Minibinder mutations against a Mycoplasmatota N6-adenine-specific methylase

The site on this target, an N6-adenine-specific methylase from Mycoplasmatota, posed a mixed chemical problem. Hydrophobic phenylalanine rings lay among arginines, glutamates and the polar backbone of a loop, so a binder had to cover nonpolar surface while accommodating nearby charges.

Target sequence: MLRIISGKYRHLNIKQPKTTNTRPTMDRVREAIFSSIRFNLEGSCILDLFAGSGAYSFEALSNFAAKSVAIDNNSEAINTIKENALMLKIENIEIIKDDVLNFLNTKIGRTFDFIFIDAPYNEYELVNKCLELICNHKFLTRNGLIILETDNHLRINIPDKLTIQKQKKYGRVDILFIANNN

Starting minibinder, 65 residues: MTEREREEIRELIEKLRRVIPRLEGIDRDNAELLLRALQEAKNSREARVIIMYARFELKYIEENQ

Co-folded model of the target and the binder:
């Protein structure tokens, strides 16, 4: 089980999917991410790619984000997110069973202030394609931020219209804070 | 930033300074983050958001201690 670290749902636990191929995000990693963006979350719109348990979505909503859209192609992940939302009595989450690339190719016109990317290990080409689609289809608001968790930042290709604003390392994981290159 | 916002920030800083020594773990980390944010607020938009979070945090602390 994971716990919510900050905001109005802090110390409440959420369930993890039994069949996820990704490791759980550590409390320390989530704490570091959210201490960095916490005061910009109020009223924001969130996209949670590869949502898993919905940990990023629920932490953002706990910090007064207006809504989150959580995407995962795994049925157990989707059911887990739904169960967690029910347990927390959270209604401002849209939970979509879809392929991330299909979502990014078909839902053009939607925009988000924060986009979380925590793809399975070794899926660097998948992440790179997500970044290109986010950039080309303008899913990120002008002042928005992509938060990318990766174990190998050297395999990540940042499109020219995006830039790394900040990078933090936690053990063997890098967190990239990526903004529009205005 | 308005004078009312400055006064409210000063009051919230004082309250946070009194409670932080009694806090541990994530609750202390959260309170210390808020203290720094209040001290660094530069305009009314930042102040409004941080004041809201600080009031929420202090209410949580008082209700759970």
């Amino acid at each position: 089980m994971l716990r919510i670290i900050s905001g109005k749902y802090r110390h409440l636990n959420i369930k993890q999917p039994k069949t996820t191929n990704t490791r759980p995000t550590m409390d320390r990693v989530r704490e570091a991410i959210f201490s960095s963006i916490r005061f910009n979350l109020e009223g924001s719109c969130i996209l949670d790619l590869f949502a898993g348990s919905g940990a990023y979505s629920f932490e953002a909503l706990s910090n007064f984000a207006a809504k989150s859209v959580a995407i995962d192609n795994n049925s157990e992940a989707i059911n887990t997110i739904k169960e967690n939302a029910l347990m927390l009595k959270i209604e401002n989450i849209e939970i979509i069973k879809d392929d991330v690339l299909n979502f990014l190719n078909t839902k053009i016109g939607r925009t988000f202030d924060f986009i979380f990317i925590d793809a399975p290990y070794n899926e660097y080409e998948l992440v790179n394609k997500c970044l290109e689609l986010i950039c080309n289809h303008k899913f990120l608001t002008r002042n928005g931020l992509i938060i990318l968790e990766t174990d190998n930042h050297l395999r990540i290709n940042i499109p020219d219209k995006l830039t790394i604003q900040k990078q933090k390392k936690y053990g063997r994981v890098d967190i990239l804070f990526i903004a529009n290159n205005n | 930033m308005t004078e009312r916002e400055r006064e409210e920030i000063r009051e919230l800083i004082e309250k946070l300074r009194r409670v932080i020594p009694r806090l541990e773990g994530i609750d202390r980390d959260n309170a210390e983050l808020l203290l720094r944010a209040l001290q660094e607020a530069k305009n009314s938009r930042e102040a409004r958001v941080i004041i809201m979070y600080a009031r929420f945090e202090l209410k949580y602390i008082e209700e759970n201690q």

All structures and binding changes were computed, and none was measured at the bench. Each design was made from the parent sequence, meaning the best one up to that point, and every mutation was in the binder.

1. The p.Ile50Trp design was built from the starting sequence and was predicted to be the weaker binder. Ile50, in the binder's helix 3, had rested against target Phe39. With tryptophan there, the binder could not be placed reliably on the target. The bulky indole may have been too large for the space, and the mutation was dropped.

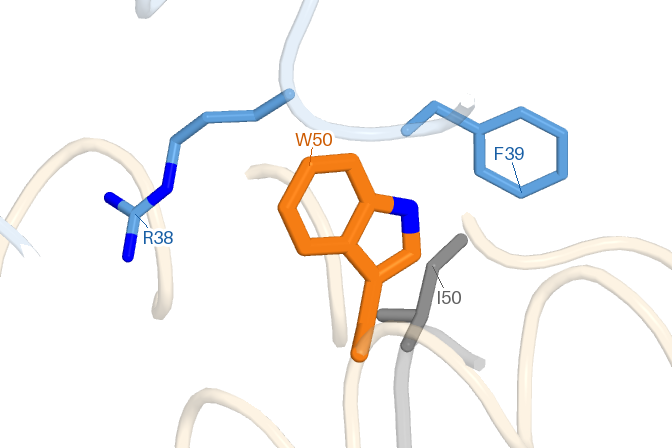
The p.Ile50Trp site, with the old side chain in gray, the new one in orange, and target Arg38 and Phe39 in blue. Throughout, dashed lines are the polar contacts of just the one model drawn; the text goes by what most predictions agree on, which may be fewer bonds.

2. With p.Leu34Val, predicted binding came out far stronger than for the parent sequence. Both side chains met target Phe39 from helix 2. Elsewhere, binder Ile26 gained packing against target Arg10 and His11, and binder Asp27 against His11, while binder Tyr60 lost its hydrogen bond to that histidine. The shorter valine may have let the helix settle closer to the target loop without giving up the hydrophobic contact. This design became the parent sequence.

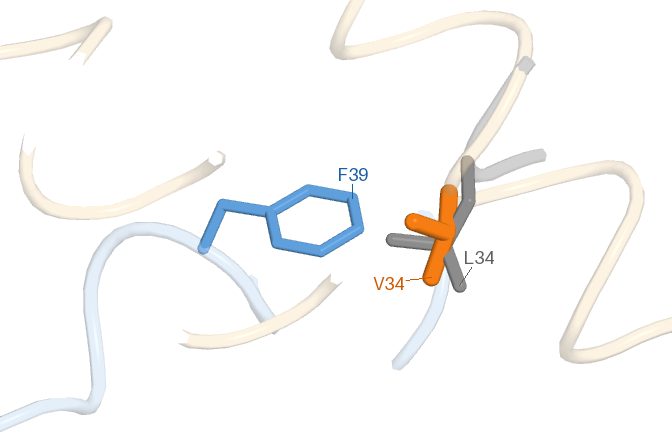
The p.Leu34Val mutation beside target Phe39.

3. For p.Tyr60Ala, computed affinity showed a large decline from the parent sequence. The tyrosine in helix 3 had lain against target Arg10, which alanine only grazed. The packing just gained by binder Ile26 and Asp27 disappeared, and Ile26 picked up target Glu31. An aromatic ring offers an arginine a broad face to lie on, and here it probably steadied neighboring contacts too. Tyr60 was retained.

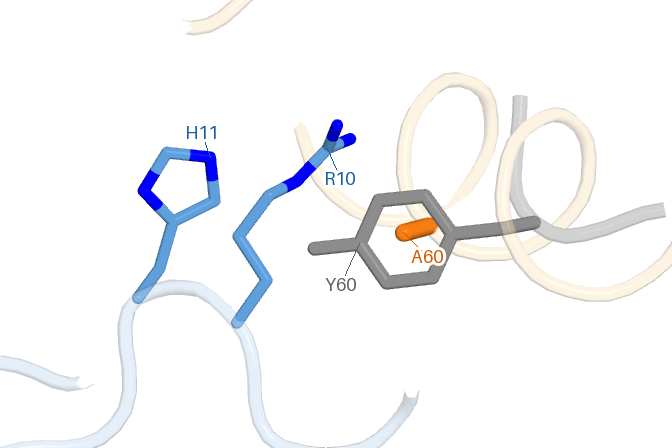
The p.Tyr60Ala mutation with target Arg10 and His11.

4. The modelled grip of the p.Ile26Ala design on the target loosened greatly. From helix 2, isoleucine had reached target Arg3, Ile5, Arg10 and His11, whereas alanine made no lasting contact. Binder Tyr53 also lost its packing against target Glu42. A methyl group was probably too small to cover target Ile5 and the nonpolar portions of the surrounding side chains, and Ile26 stayed.

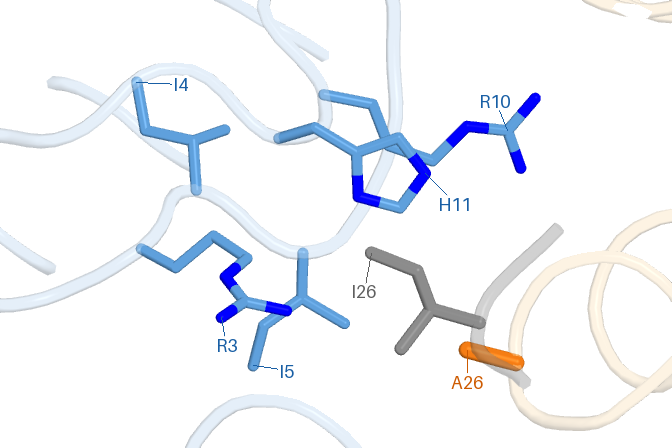
The p.Ile26Ala mutation among target Arg3, Ile4, Ile5, Arg10 and His11.

5. The combination p.Glu8Gln + p.Ile50Val + p.Ile51Lys + p.Tyr53Phe was predicted to make the binder more potent at binding than the parent sequence. Positions 8 (helix 1) and 51 (helix 3) had no stable target contact before or after, and Val50 gave up the contact with target Phe39. Phe53 kept its ring against target Arg38, Phe39 and Phe64. It lost the tyrosine's hydrogen bonds to the backbone of target Arg38 and Asn63, along with packing against Glu42 and Asn63. Meanwhile, binder Asn30 gained a hydrogen bond to target Arg10, binder Arg48 a salt bridge to target Glu42, and binder Val49 contact with target Phe39. These gains may have outweighed the losses, but no single mutation could be credited. All four were carried into the new parent sequence.

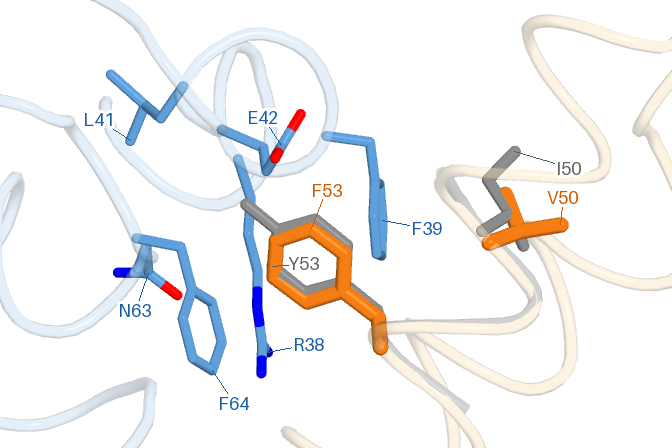
The p.Tyr53Phe and p.Ile50Val mutations with target Arg38, Phe39, Leu41, Glu42, Asn63 and Phe64.

6. Built from that parent, the p.Ile26Phe + p.Val34Glu + p.Phe53His + p.Glu57Asp design was the weaker binder in the prediction. Phe26 kept target Arg3 and Ile5 but exchanged Arg10 and His11 for the target's Asp27 and Glu31. Glu34 formed a salt bridge and His53 a hydrogen bond with target Arg38, while the shorter Asp57 bridged to target Arg10 but no longer to Arg38. Binder Asn30 lost packing against target Ser6 and hydrogen bonds to Gly7 and Arg10. The new polar pairs apparently did not make up for the altered hold on the loop, though the individual effects could not be separated. None was kept.

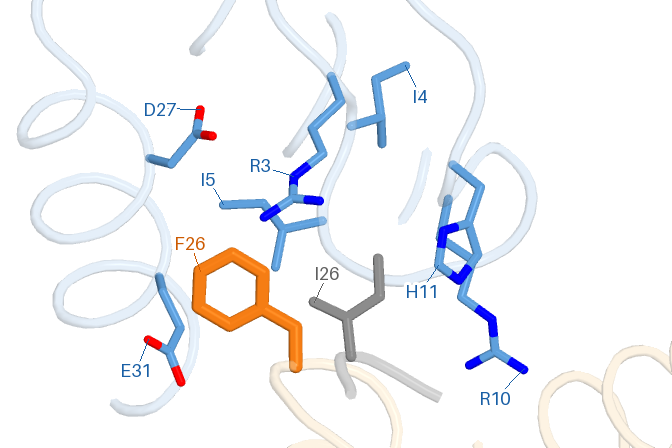
The p.Ile26Phe mutation with target Arg3, Ile5, Arg10, His11, Asp27 and Glu31.

7. With p.Phe53Leu, computed binding came out weaker than for the parent sequence. Leucine still touched target Phe39 and Phe64 from helix 3 but no longer reached Arg38. Binder Asn30 lost its hydrogen bond to target Arg10, and binder Val49 and Phe56 parted from target Phe39 and Gly7, respectively. Hydrophobicity alone seemed insufficient here, and the parent stood.

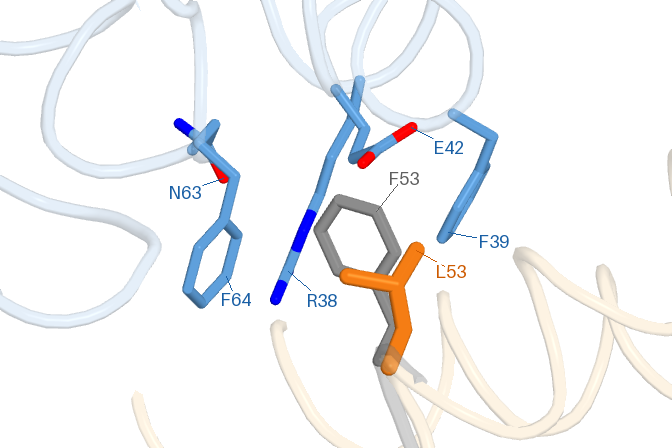
The p.Phe53Leu mutation among target Arg38, Phe39, Glu42, Asn63 and Phe64.

8. Predicted affinity for p.Phe53Met declined from that of the parent sequence. Methionine kept target Arg38, Phe39 and Phe64 as partners, so its own contacts did not explain the result. As with leucine, however, binder Asn30 lost its bond to target Arg10 and binder Phe56 left target Gly7. A flat, rigid ring may have supported the surrounding interface better than either aliphatic chain. Phe53 remained.

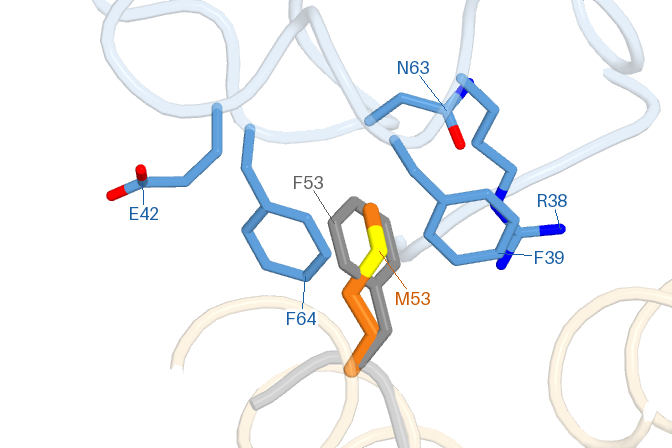
The p.Phe53Met mutation among target Arg38, Phe39, Glu42, Asn63 and Phe64.

9. The p.Asn30Gln design's predicted hold on the target loosened. Asparagine, in helix 2, had hydrogen-bonded to the backbone of target Ile5 and Gly7, and to Arg10 and Arg38. Glutamine still lay against target Ser6 and Arg10 but kept only the bond to Arg38. Binder Tyr60 also lost its bond to the target Arg10 backbone. The extra methylene probably put the amide out of register with the loop, and the mutation was discarded.

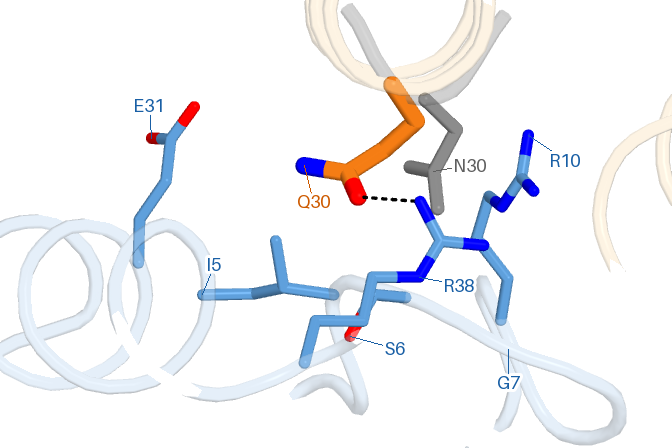
The p.Asn30Gln mutation with target Ile5, Ser6, Gly7, Arg10, Glu31 and Arg38.

10. The set p.Leu33Ile + p.Met52Glu + p.Phe53Gly + p.Glu57Tyr was expected to leave the binder far less potent at binding, and it gave no dependable model of the complex. In the parent, Leu33 had covered target Ser35 and Phe39, and Met52 had lain against target Glu42 and Phe64. Glu52 may have repelled target Glu42, while Gly53 removed an aromatic ring and Tyr57 removed the charge paired with target Arg10 and Arg38. Any of these could have contributed, and the parent was unchanged.

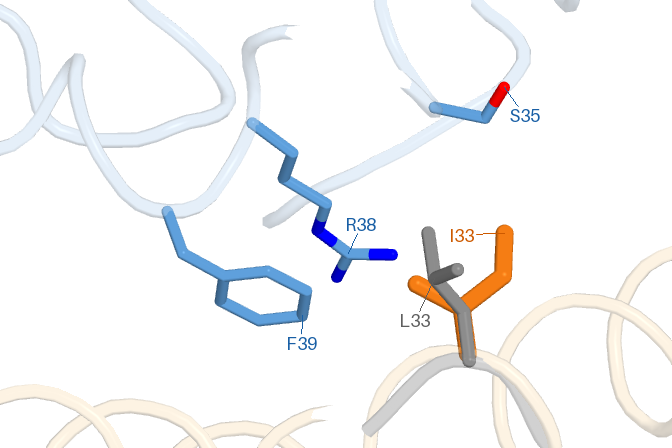
The p.Leu33Ile mutation, laid onto the parent's pose, with target Ser35, Arg38 and Phe39.

11. The p.Ile26Leu + p.Asn30Tyr + p.Leu33Phe + p.Tyr60Arg design was modelled as a much weaker binder than its parent. Leu26 made a backbone hydrogen bond to target Arg10 but lacked isoleucine's packing. Of asparagine's hydrogen bonds, Tyr30 preserved only that to target Gly7. Phe33 traded target Ser35 for Arg38, and Arg60 brought a positive charge close to target Arg10. Repulsion and a poorer fit to the loop were plausible causes, although neither was isolated. The set was not adopted.

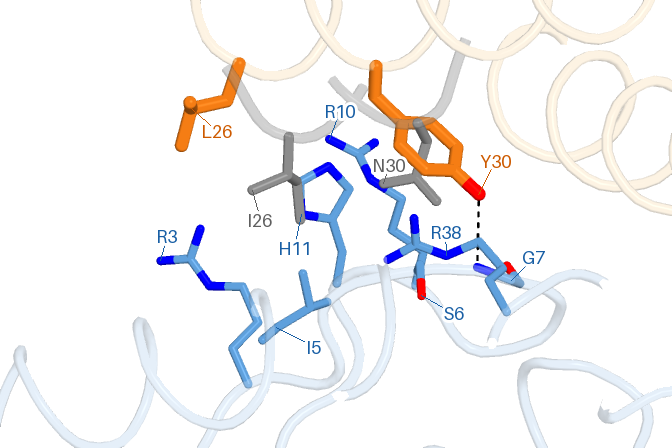
The p.Asn30Tyr and p.Ile26Leu mutations with target Arg3, Ile5, Ser6, Gly7, Arg10, His11 and Arg38.

12. With p.Phe56Glu, predicted binding came out far weaker than for the parent sequence. The ring in helix 3 had covered target Gly7, Lys8 and Phe64, and the mutant's position on the target was uncertain. Although glutamate might in principle pair with that lysine, the patch seemed to need nonpolar cover more than a countercharge. Phe56 was kept.

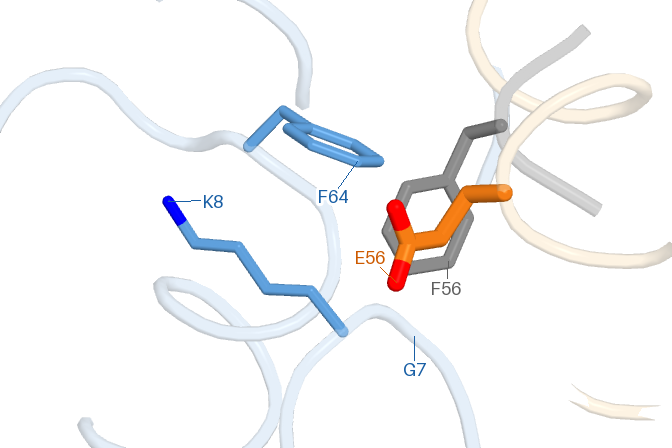
The p.Phe56Glu mutation beside target Gly7, Lys8 and Phe64.

13. For p.Ile26Lys + p.Leu33Phe + p.Val49Ile + p.Tyr60Glu, computed affinity fell steeply from the parent sequence, and no trustworthy bound arrangement emerged. Lys26 would have put a positive charge near target Arg3 and Arg10, and Glu60 removed the ring that had lain on Arg10. The other mutations enlarged side chains facing target Phe39. The result agreed with the earlier sensitivity of binder positions 26 and 60 without identifying a cause, and the parent stood.

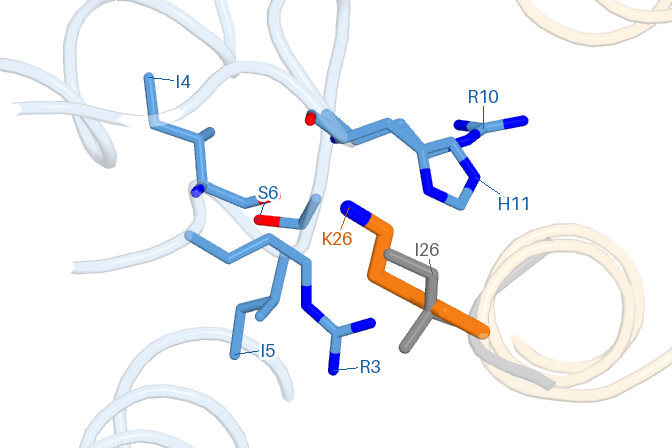
The p.Ile26Lys mutation, laid onto the parent's pose, with target Arg3, Ile5, Arg10 and His11.

14. The computed grip of the p.Glu57Ser design loosened sharply. Glutamate in helix 3 had formed salt bridges with target Arg10 and Arg38, and the serine design could not be docked with confidence. Being short and neutral, serine presumably left both arginines without this charge partner. Glu57 was retained.

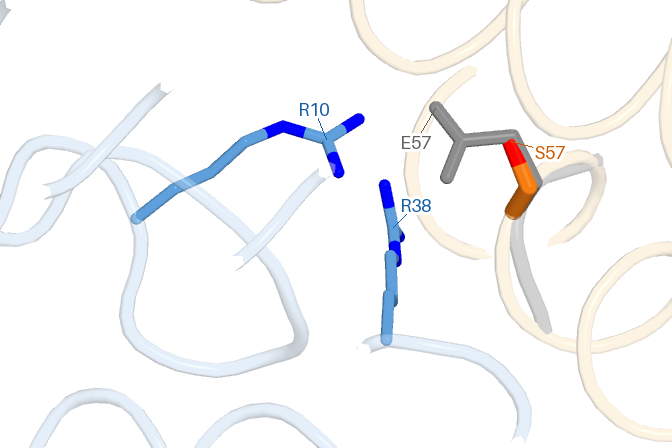
The p.Glu57Ser mutation, laid onto the parent's pose, with target Arg10 and Arg38.

15. The combination p.Asn30Ser + p.Ala37Tyr + p.Phe56Val + p.Tyr60Asp was predicted to render the binder far less potent at binding, with its placement unresolved. Ser30 may have been too short for asparagine's bonds to the target loop, and Tyr37, in helix 2, may have crowded target Phe39 where alanine had fitted. Val56 and Asp60 removed the rings that had met target Phe64 and Arg10, respectively. Their separate contributions were unknown, and none was carried forward.

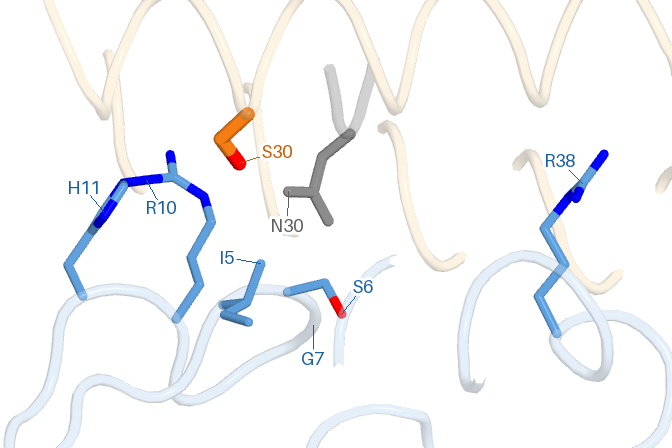
The p.Asn30Ser mutation with target Ile5, Ser6, Gly7, Arg10, His11 and Arg38.

The best sequence overall was design 5, which carried p.Glu8Gln + p.Leu34Val + p.Ile50Val + p.Ile51Lys + p.Tyr53Phe. It was predicted to bind far better than the start, and its interface was modelled with confidence.

Final sequence: MTEREREQIRELIEKLRRVIPRLEGIDRDNAELVLRALQEAKNSREARVVKMFARFELKYIEENQ

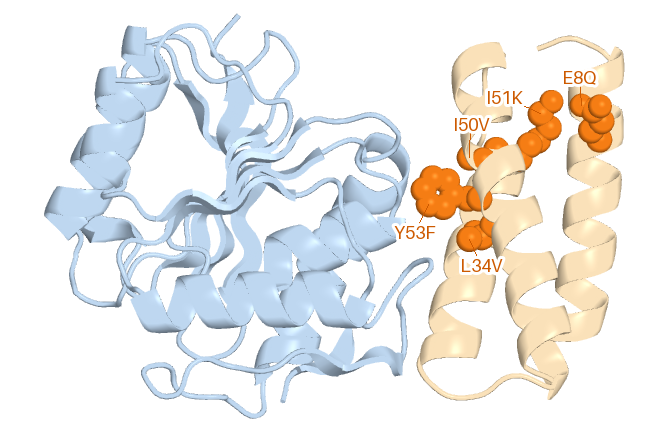
The whole final complex, with the target in pale blue, the binder in pale orange, and side chains that differ from the start as orange spheres.

The predictions favored a binder whose helices 2 and 3 combined hydrophobic cover with well-placed polar groups. At the target's Phe39 and Phe64, they favored a compact valine at binder position 34 and phenylalanines at 53 and 56, accompanied by Leu33, Ala37, Val49 and Met52. Along the target's stretch from Arg3 to His11, they favored a branched hydrophobe in binder Ile26, a short amide in Asn30 and an aromatic ring in Tyr60. Binder Glu57 supplied an acid long enough to reach both target Arg10 and Arg38. The predictions argued against great bulk at binder position 50, truncation at 26 or 60, a longer amide at 30, aliphatic replacements at 53, an acid at 56 and loss of the charge at 57.